# Stepwise Mutation of a Nanobody against a Leptospiraceae Lipoprotein

The target is the membrane lipoprotein lipid attachment site-containing protein from a Leptospiraceae bacterium.

Target sequence: MKKILIALVALTLFAACGQSKKVTVVNNSGVDFTAIYASLPTSDEWGTARSGAVANNASEEISLYDFVEGQCSWDIGGETADGNYYSQREVNICEETTVTLVPGDLD

Starting nanobody, numbered sequentially along the chain: QVQLVESGGGLVRTGGSLRLSCAASGSNLSGVNMKWYRQAPGLQREWIATINHLGITYYASSVEGRFTGSRENEETVYLYLNNLEPEDTAVYYCEVQYRKSGLRYWGQGTQVTVSS

Here is the predicted structure of the unmutated complex.
Amino acid sequence: MKKILIALVALTLFAACGQSKKVTVVNNSGVDFTAIYASLPTSDEWGTARSGAVANNASEEISLYDFVEGQCSWDIGGETADGNYYSQREVNICEETTVTLVPGDLD
Amino acid sequence: QVQLVESGGGLVRTGGSLRLSCAASGSNLSGVNMKWYRQAPGLQREWIATINHLGITYYASSVEGRFTGSRENEETVYLYLNNLEPEDTAVYYCEVQYRKSGLRYWGQGTQVTVSS
């Protein structure tokens, strides 16, 4: 009984390890992105790119390997060649698996 | 905060070349984008180049193939202007942009004049 419960707990822990949060970012901004970024609202920096180029009207699935369970509020941004950013801030990515960036999202 | 000084402008004949320099000083210049703009008399300021925080360069179509940007370090960038034409006559500005906050700092500009 107890030994079987320990094995079941170990199996569930293995299933939870290595999971990343996936978010689909849709570029409907009207311009090409050179990269997509994601960072916590408390950060003043975008960090490292989460994608390569994403053309206008294309999408990219990004994997947040630094996601921590319960940290659902994220800033999502697309960078353009002229160094502008289209972003949505404080997105609840635990409930929203798709973020669509539009012309009005220009910073 | 951040101060920027552009230099290297001047008078040059059509087909000539110039190297512009931008030196930034201030706190925390790691991770910024450095950008070049120009403004001809009576026109709006035009983006022409970005040298991003990784040193990767992007150009407006109007200058691609003729202008080359480079980044010496976090504080200094260059813009090489080649095959200059009279329509390239403008004040050239450097900008430091903090990528996430969107704070932007501009220099005073350097005049480029291309004679026919």
């Amino acid at each position: 009984m107890k030994k079987i419960l320990i094995a079941l707990v170990a199996l569930t822990l293995f299933a939870a390890c290595g999971q990343s949060k996936k978010v689909t970012v849709v570029n409907n901004s009207g311009v090409d992105f050179t990269a997509i970024y994601a960072s916590l609202p408390t950060s003043d920096e975008w960090g490292t790119a989460r994608s390569g180029a994403v053309a206008n009207n294309a999408s990219e699935e990004i994997s947040l390997y630094d996601f921590v369970e319960g940290q659902c509020s994220w800033d999502i941004g697309g960078e353009t060649a002229d160094g502008n950013y289209y972003s949505q801030r404080e997105v609840n990515i635990c409930e929203e698996t798709t973020v669509t960036l539009v012309p009005g999202d220009l910073d | 905060q951040v101060q920027l000084v552009e230099s290297g402008g001047g008078l040059v004949r059509t087909g000539g070349s110039l190297r512009l320099s931008c030196a930034a000083s201030g706190s925390n210049l790691s991770g910024v984008n450095m950008k070049w703009y120009r403004q001809a008399p009576g026109l709006q300021r035009e983006w022409i180049a970005t040298i991003n925080h990784l040193g990767i360069t992007y150009y407006a179509s109007s200058v691609e193939g003729r202008f080359t940007g480079s980044r010496e370090n976090e504080e200094t960038v260059y813009l090489y202007l080649n095959n200059l034409e009279p329509e390239d006559t403008a004040v050239y500005y450097c900008e430091v942009q903090y990528r996430k906050s969107g704070l932007r700092y501009w220099g005073q500009g350097t005049q480029v004049t291309v004679s026919s």

All structures and all effects on binding given here are computed by a structure prediction model; none has been measured in a laboratory.

1. The first variant carries N33L/K35R, both in CDR1. For N33L/K35R, the model expects binding to fall sharply. In the starting design, N33 hydrogen-bonds to target E79, and K35 hydrogen-bonds to the backbone of target D82. The variant has no reliably predicted pose, so the contacts of L33 and R35 are unknown. A plausible cost is the loss of polarity at position 33, since a leucine side chain cannot hydrogen-bond to E79. The two mutations are not separated, and the starting design remains the working design.

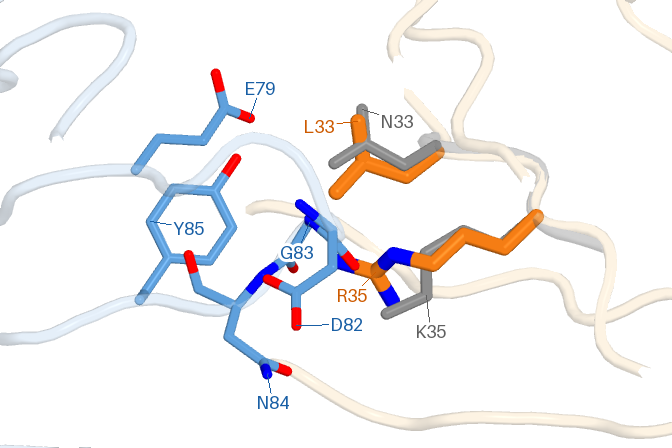
Close-up of N33L/K35R laid onto the earlier design's pose, with the old side chains in gray, the new ones in orange and target residues E79, D82, G83, N84 and Y85 in blue. Dashes in these pictures mark polar contacts in a single prediction; the text counts only contacts that most of the models share.

2. The second variant carries Q97Y, in CDR3. The affinity annotation for Q97Y is a predicted improvement over the working design. Q97 makes one hydrogen bond, to the backbone of target G83. Y97 instead lies against G83, N84 and Y85. Elsewhere, N33 gains a hydrogen bond to the backbone of G83, K35 gains one to N84, and T50 now touches D82, while R99 loses its hydrogen bond to Y37. The likely reason is that an aromatic ring offers more contact surface than glutamine, notably beside the tyrosine Y85. Y97 is carried forward.

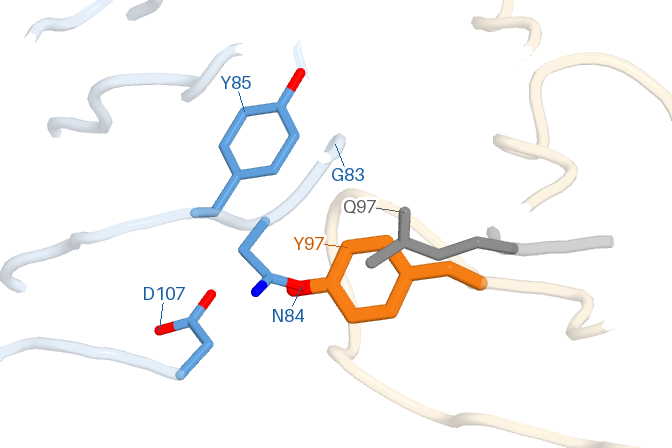
Close-up of Q97Y with target residues G83, N84, Y85 and D107.

3. The third variant carries G31K/R99P, in CDR1 and CDR3. I would call G31K/R99P a clear loser for binding the target, as predicted. G31 has no steady contact in the working design, whereas K31 forms a salt bridge with target E45. R99 has a salt bridge with E79, a hydrogen bond to Y85 and contact with W46 and Y85, and its backbone hydrogen-bonds to W46. P99 keeps the backbone bond and the contact with both aromatics but loses the other two interactions. N52 gains a hydrogen bond to E79, and T50 loses its contact with D82. With one salt bridge gained and another lost, the contacts do not explain so large a drop. The working design is unchanged.

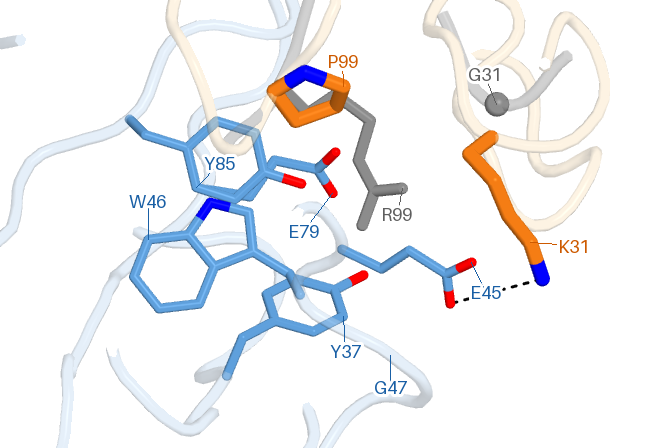
Close-up of G31K/R99P with target residues Y37, E45, W46, G47, E79 and Y85.

4. The fourth variant carries H53N/R104Q, in CDR2 and CDR3. For H53N/R104Q, the model expects binding to fall sharply. In the working design, H53 hydrogen-bonds to target Y37 and R104 to target N84. No dependable pose is available for the variant, so it is unclear whether N53 or Q104 recovers either bond. Both replacements are polar, and lost hydrogen-bonding ability is therefore not an obvious explanation; the contacts leave the result open. Neither mutation is kept.

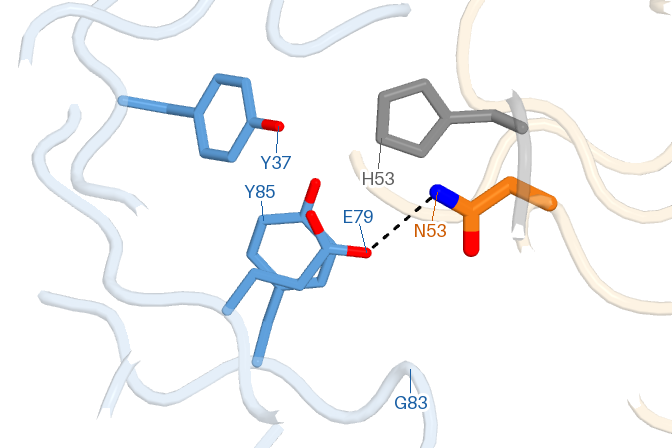
Close-up of H53N with target residues Y37, E79, G83 and Y85.

5. The fifth variant carries T50F, in CDR2. The affinity annotation for T50F is a large predicted decline from the working design. T50 touches target D82 and hydrogen-bonds to its backbone. The new contacts cannot be read, because the model does not place the variant with confidence. The probable difficulty is that phenylalanine is bulky and nonpolar, and so poorly matched to a position that offers a hydrogen bond beside a charged aspartate. As the only mutation, T50F accounts for the whole predicted loss. T50 stays.

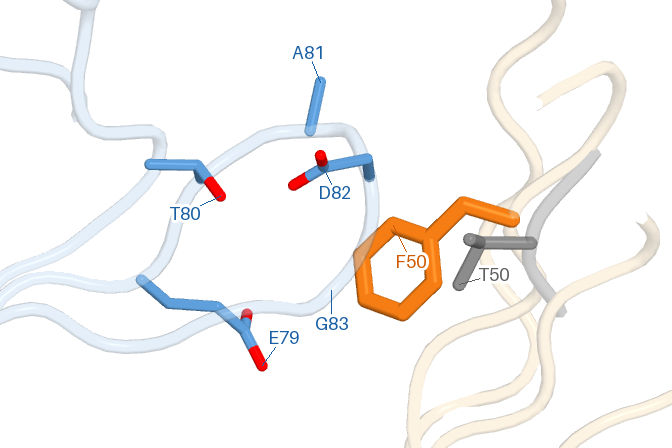
Close-up of T50F laid onto the earlier design's pose, with target residues E79, T80, A81, D82 and G83.

6. The sixth variant carries Y97A/R104Y, both in CDR3. I would call Y97A/R104Y a clear loser for binding the target, as predicted. Y97 rests against target G83, N84 and Y85, and R104 hydrogen-bonds to N84. With the variant's pose uncertain, the contacts of A97 and Y104 cannot be stated. Alanine has no aromatic ring with which to replace the surface of Y97, which may contribute to the loss. The share due to R104Y is unknown, and both original residues remain.

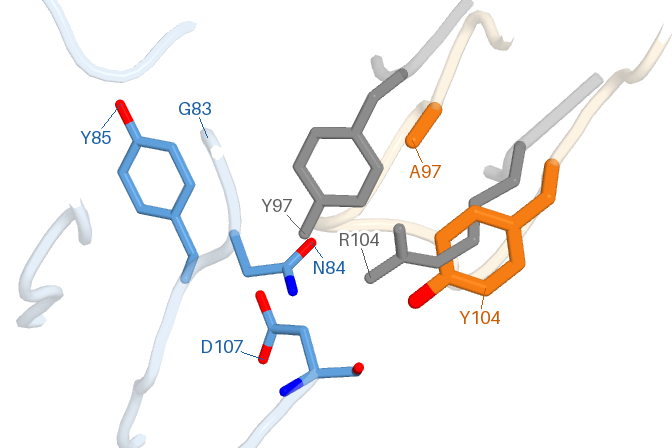
Close-up of Y97A/R104Y laid onto the earlier design's pose, with target residues G83, N84, Y85 and D107.

7. The seventh variant carries T50K/Y58K, both in CDR2. For T50K/Y58K, the model expects binding to fall sharply. T50 hydrogen-bonds to the backbone of target D82 and touches that residue, while Y58 lies against T34 and A81. The prediction does not settle on a pose for the variant. Y58 contacts a threonine and an alanine, neither of them acidic, so a lysine there has no evident charge partner; this is a possible reason, although T50K may matter as much. The working design is retained.

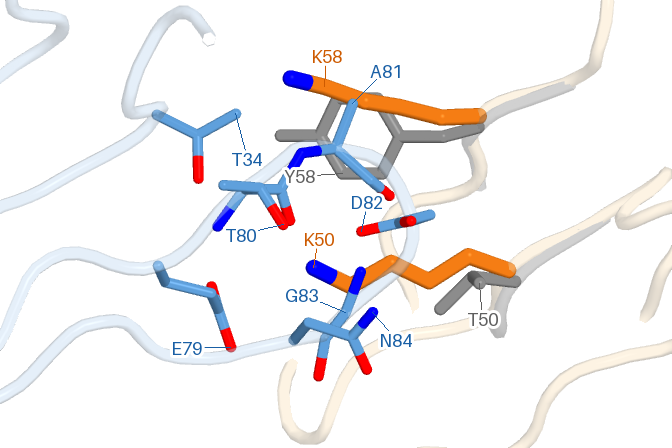
Close-up of T50K/Y58K laid onto the earlier design's pose, with target residues T34, E79, T80, A81, D82, G83 and N84.

8. The eighth variant carries Y58S/Y97K, in CDR2 and CDR3. The affinity annotation for Y58S/Y97K is a large predicted decline from the working design. Y58 covers target T34 and A81, and Y97 covers G83, N84 and Y85. The replacements have no trustworthy placement. Both mutations remove an aromatic ring, and the loss of that contact surface is a reasonable inference for the fall, without showing which position matters more. Both tyrosines are kept.

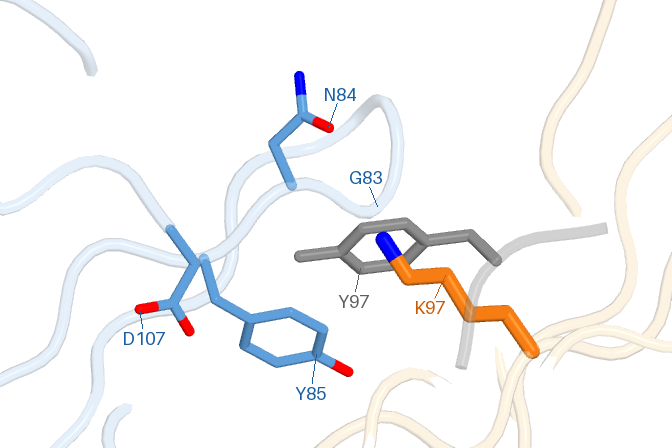
Close-up of Y97K with target residues G83, N84, Y85 and D107.

9. The ninth variant carries R99W/R104Q, both in CDR3. I would call R99W/R104Q a clear loser for binding the target, as predicted. In the working design, R99 has a salt bridge with target E79, a hydrogen bond to Y85 and contact with W46 and Y85; R104 hydrogen-bonds to N84. The variant's own contacts are not resolved with confidence. Tryptophan is uncharged and cannot keep the salt bridge with E79, but whether this loss decides the outcome is not shown. Both arginines stay.

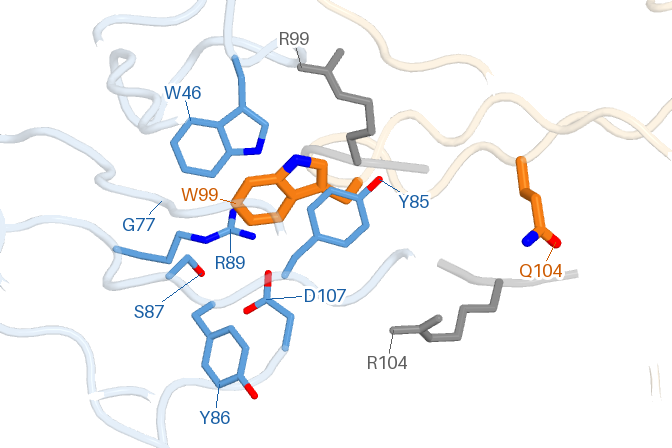
Close-up of R99W/R104Q with target residues W46, G77, Y85, Y86, S87, R89 and D107.

10. The tenth variant carries G31K/T50N/R99P, one mutation in each CDR. For G31K/T50N/R99P, the model expects binding to rise. K31 forms a salt bridge with target E45. N50 keeps contact with D82 and hydrogen-bonds to the backbone of A81, where T50 bonded to that of D82. P99 gives up the arginine's salt bridge with E79 but retains the backbone hydrogen bond to W46 and contact with Y85. N52 gains a hydrogen bond to E79, H53 gains one to Y85, and L54 now touches Y37. Only T50N separates this variant from trial 3, so asparagine appears to make the other two mutations tolerable, perhaps because it is small and polar. All three are carried forward.

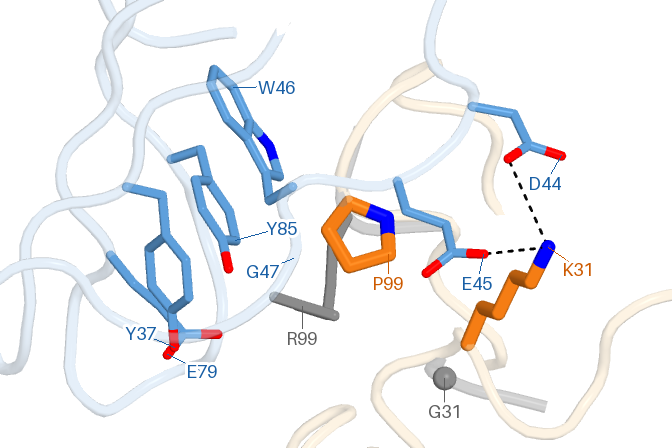
Close-up of G31K/R99P with target residues Y37, D44, E45, W46, G47, E79 and Y85.

11. The eleventh variant carries N52G/Y58W/P99S, two mutations in CDR2 and one in CDR3. The affinity annotation for N52G/Y58W/P99S is a large predicted decline from the working design. N52 hydrogen-bonds to target E79, Y58 lies against T34 and A81, and P99 touches Y85 while its backbone bonds to W46. No firm pose is predicted for the replacements. Glycine has no side chain with which to reach E79, one plausible cost among three changes that cannot be told apart. None is adopted.

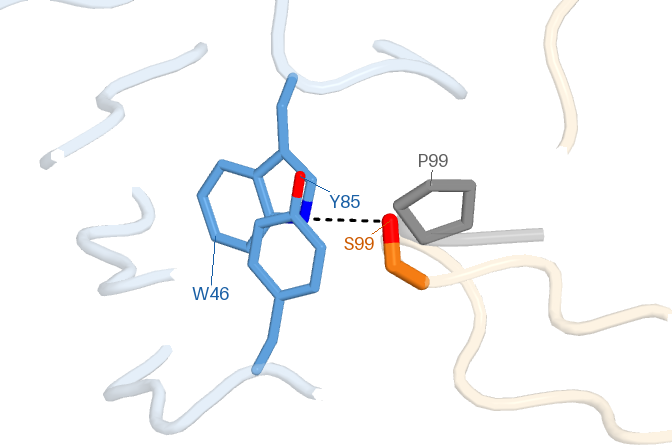
Close-up of P99S with target residues W46 and Y85.

12. The twelfth variant carries H53F/L103A, in CDR2 and CDR3. I would call H53F/L103A a winner for binding the target, as predicted. H53 touches target Y37 and hydrogen-bonds to Y85; F53 gives up the bond and keeps the contact with Y37. Position 103 has no steady target contact before or after. R104 also loses its hydrogen bond to N84. The gain may reflect a favorable pairing of aromatic rings at F53 and Y37, but the listed contacts show only losses, and L103A could contribute indirectly. F53 and A103 are carried forward.

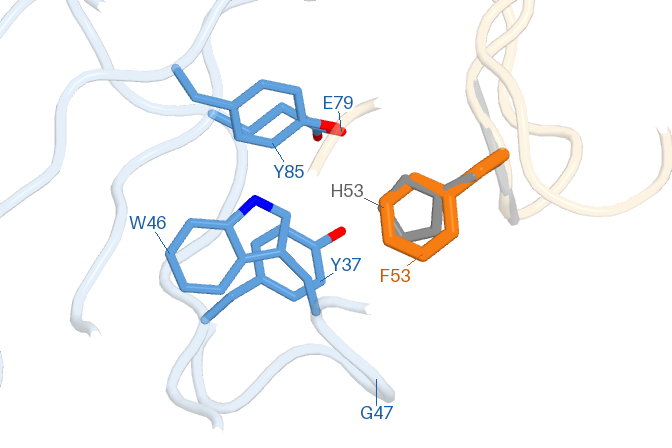
Close-up of H53F with target residues Y37, W46, G47, E79 and Y85.

13. The thirteenth variant carries Y97G, in CDR3. For Y97G, the model expects binding to fall sharply. Y97 rests against target Y85 in the working design, and G97 has no steady contact. The effects spread: K31 loses its contact with E45, N33 its hydrogen bond to the backbone of G83, and K35 its bond to N84. The simplest inference is that removing the aromatic side chain removes the contact with Y85. With no second mutation present, the predicted loss belongs to Y97G. Y97 stays.

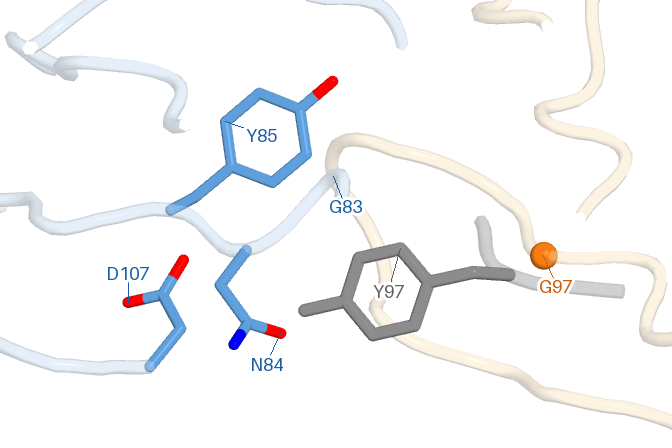
Close-up of Y97G with target residues G83, N84, Y85 and D107.

14. The fourteenth variant carries P99R, in CDR3. The affinity annotation for P99R is a large predicted decline from the working design. P99 touches target Y85, and its backbone hydrogen-bonds to W46. R99 gains a salt bridge with E79 and hydrogen bonds to Y85 and the backbone of G83, yet the backbone bond to W46 disappears and the whole pose shifts. N33 loses a hydrogen bond to Y85, and K35 loses its contact with G83 and a bond to that residue's backbone. The larger, charged side chain may be accommodated only at the expense of these neighbors. P99 is retained.

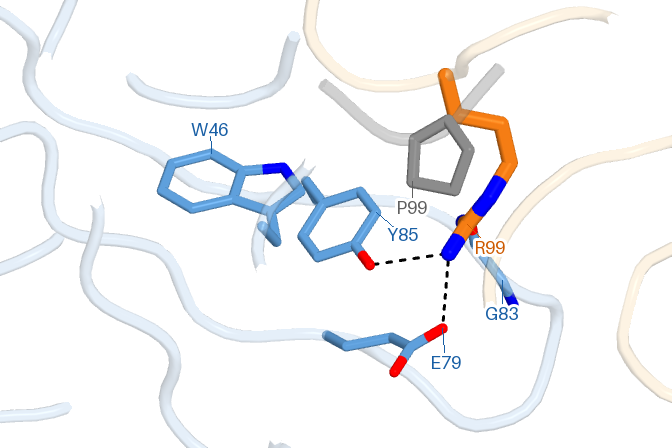
Close-up of P99R with target residues W46, E79, G83 and Y85.

15. The fifteenth variant carries F53H/P99R, in CDR2 and CDR3. I would call F53H/P99R a clear loser for binding the target, as predicted. F53 touches target Y37, while P99 touches Y85 and bonds to W46 through its backbone. The model offers no secure pose for H53 and R99 together. P99R is already predicted to be harmful alone, which may suffice to explain the fall; the effect of F53H is not isolated. The working design is unchanged.

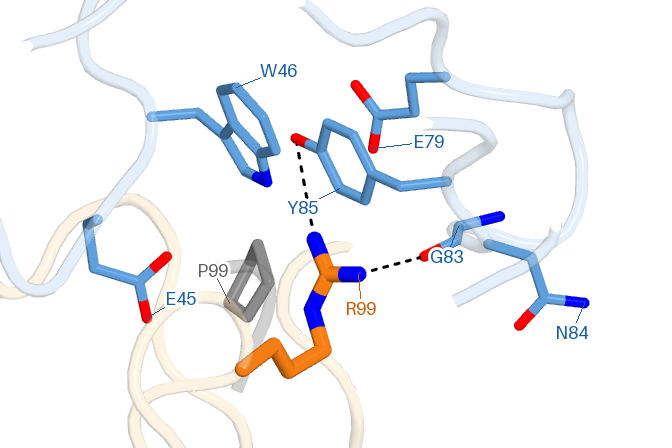
Close-up of P99R with target residues E45, W46, E79, G83, N84 and Y85.

16. The sixteenth variant carries K31G/R104S, in CDR1 and CDR3. For K31G/R104S, the model expects binding to rise. K31 has a salt bridge with target E45, which G31 cannot form. R104 has only a marginal contact with N84, and S104 has no steady one. K100 is also no longer listed close to the like-charged R89. The lost contacts do not explain a gain, and the two mutations are not separated. Both are carried forward.

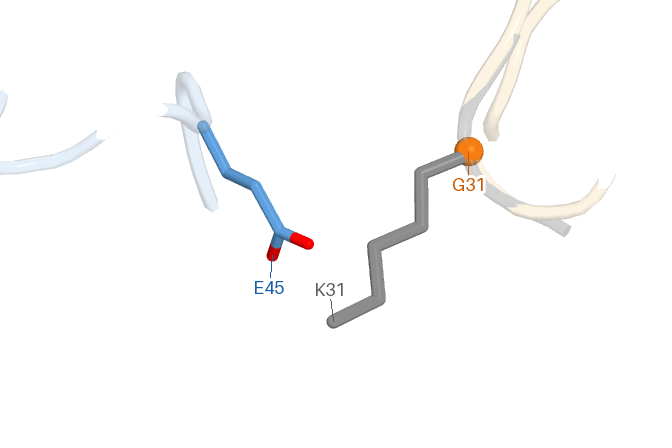
Close-up of K31G with target residue E45.

The variant from trial 16 is the overall best. Relative to the starting design it carries T50N/H53F/Q97Y/R99P/L103A/R104S, and its predicted binding is far better.

Final nanobody: QVQLVESGGGLVRTGGSLRLSCAASGSNLSGVNMKWYRQAPGLQREWIANINFLGITYYASSVEGRFTGSRENEETVYLYLNNLEPEDTAVYYCEVYYPKSGASYWGQGTQVTVSS

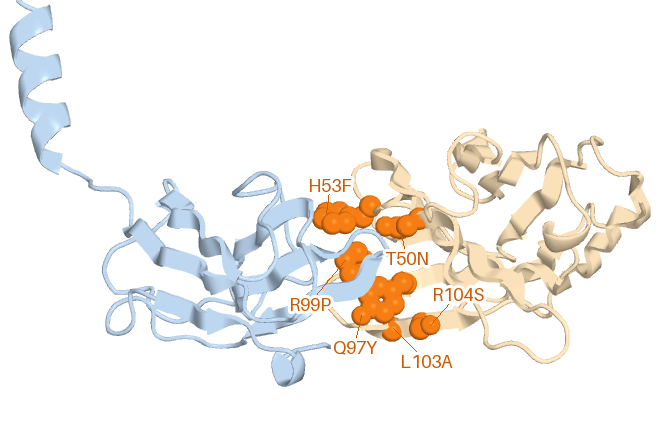
The whole final complex, with the target in pale blue, the binder in pale orange and the side chains that differ from the starting design as orange spheres.

## What this target wants from a binder

The predictions favor an aromatic side chain at position 97, against target Y85. Tyrosine improves on glutamine, glycine alone is far worse, and alanine and lysine fail in company with other mutations. Position 58 also appears to need its tyrosine, against T34 and A81: lysine, serine and tryptophan all accompany large losses, though never alone.

Position 50 favors a small polar residue near A81 and D82. Asparagine rescues the G31K/R99P pair, whereas phenylalanine alone is strongly disfavored. At position 99, proline suits the later design and a return to arginine is harmful, even though arginine regains a salt bridge with E79. Phenylalanine at position 53 is favored against Y37, with the reservation that it arrives together with L103A.

Some positions are less certain. N33 and K35 hydrogen-bond around G83, and their only replacement, made jointly, is harmful. N52 bonds to E79, but its change to glycine is never isolated. K100 is never varied; it forms a salt bridge with D75 and hydrogen bonds to S39 and the backbones of L40 and S43, so keeping this lysine is prudent. Lysine at position 31 is dispensable in the final setting, and serine is acceptable at 104 without a steady contact.

The predictions therefore advise against removing the aromatic ring at 97, placing a bulky nonpolar side chain at 50, or restoring arginine at 99 once proline is established. They also caution against judging a mutation by its contact count: a new salt bridge can accompany a worse design, and a lost one a better design.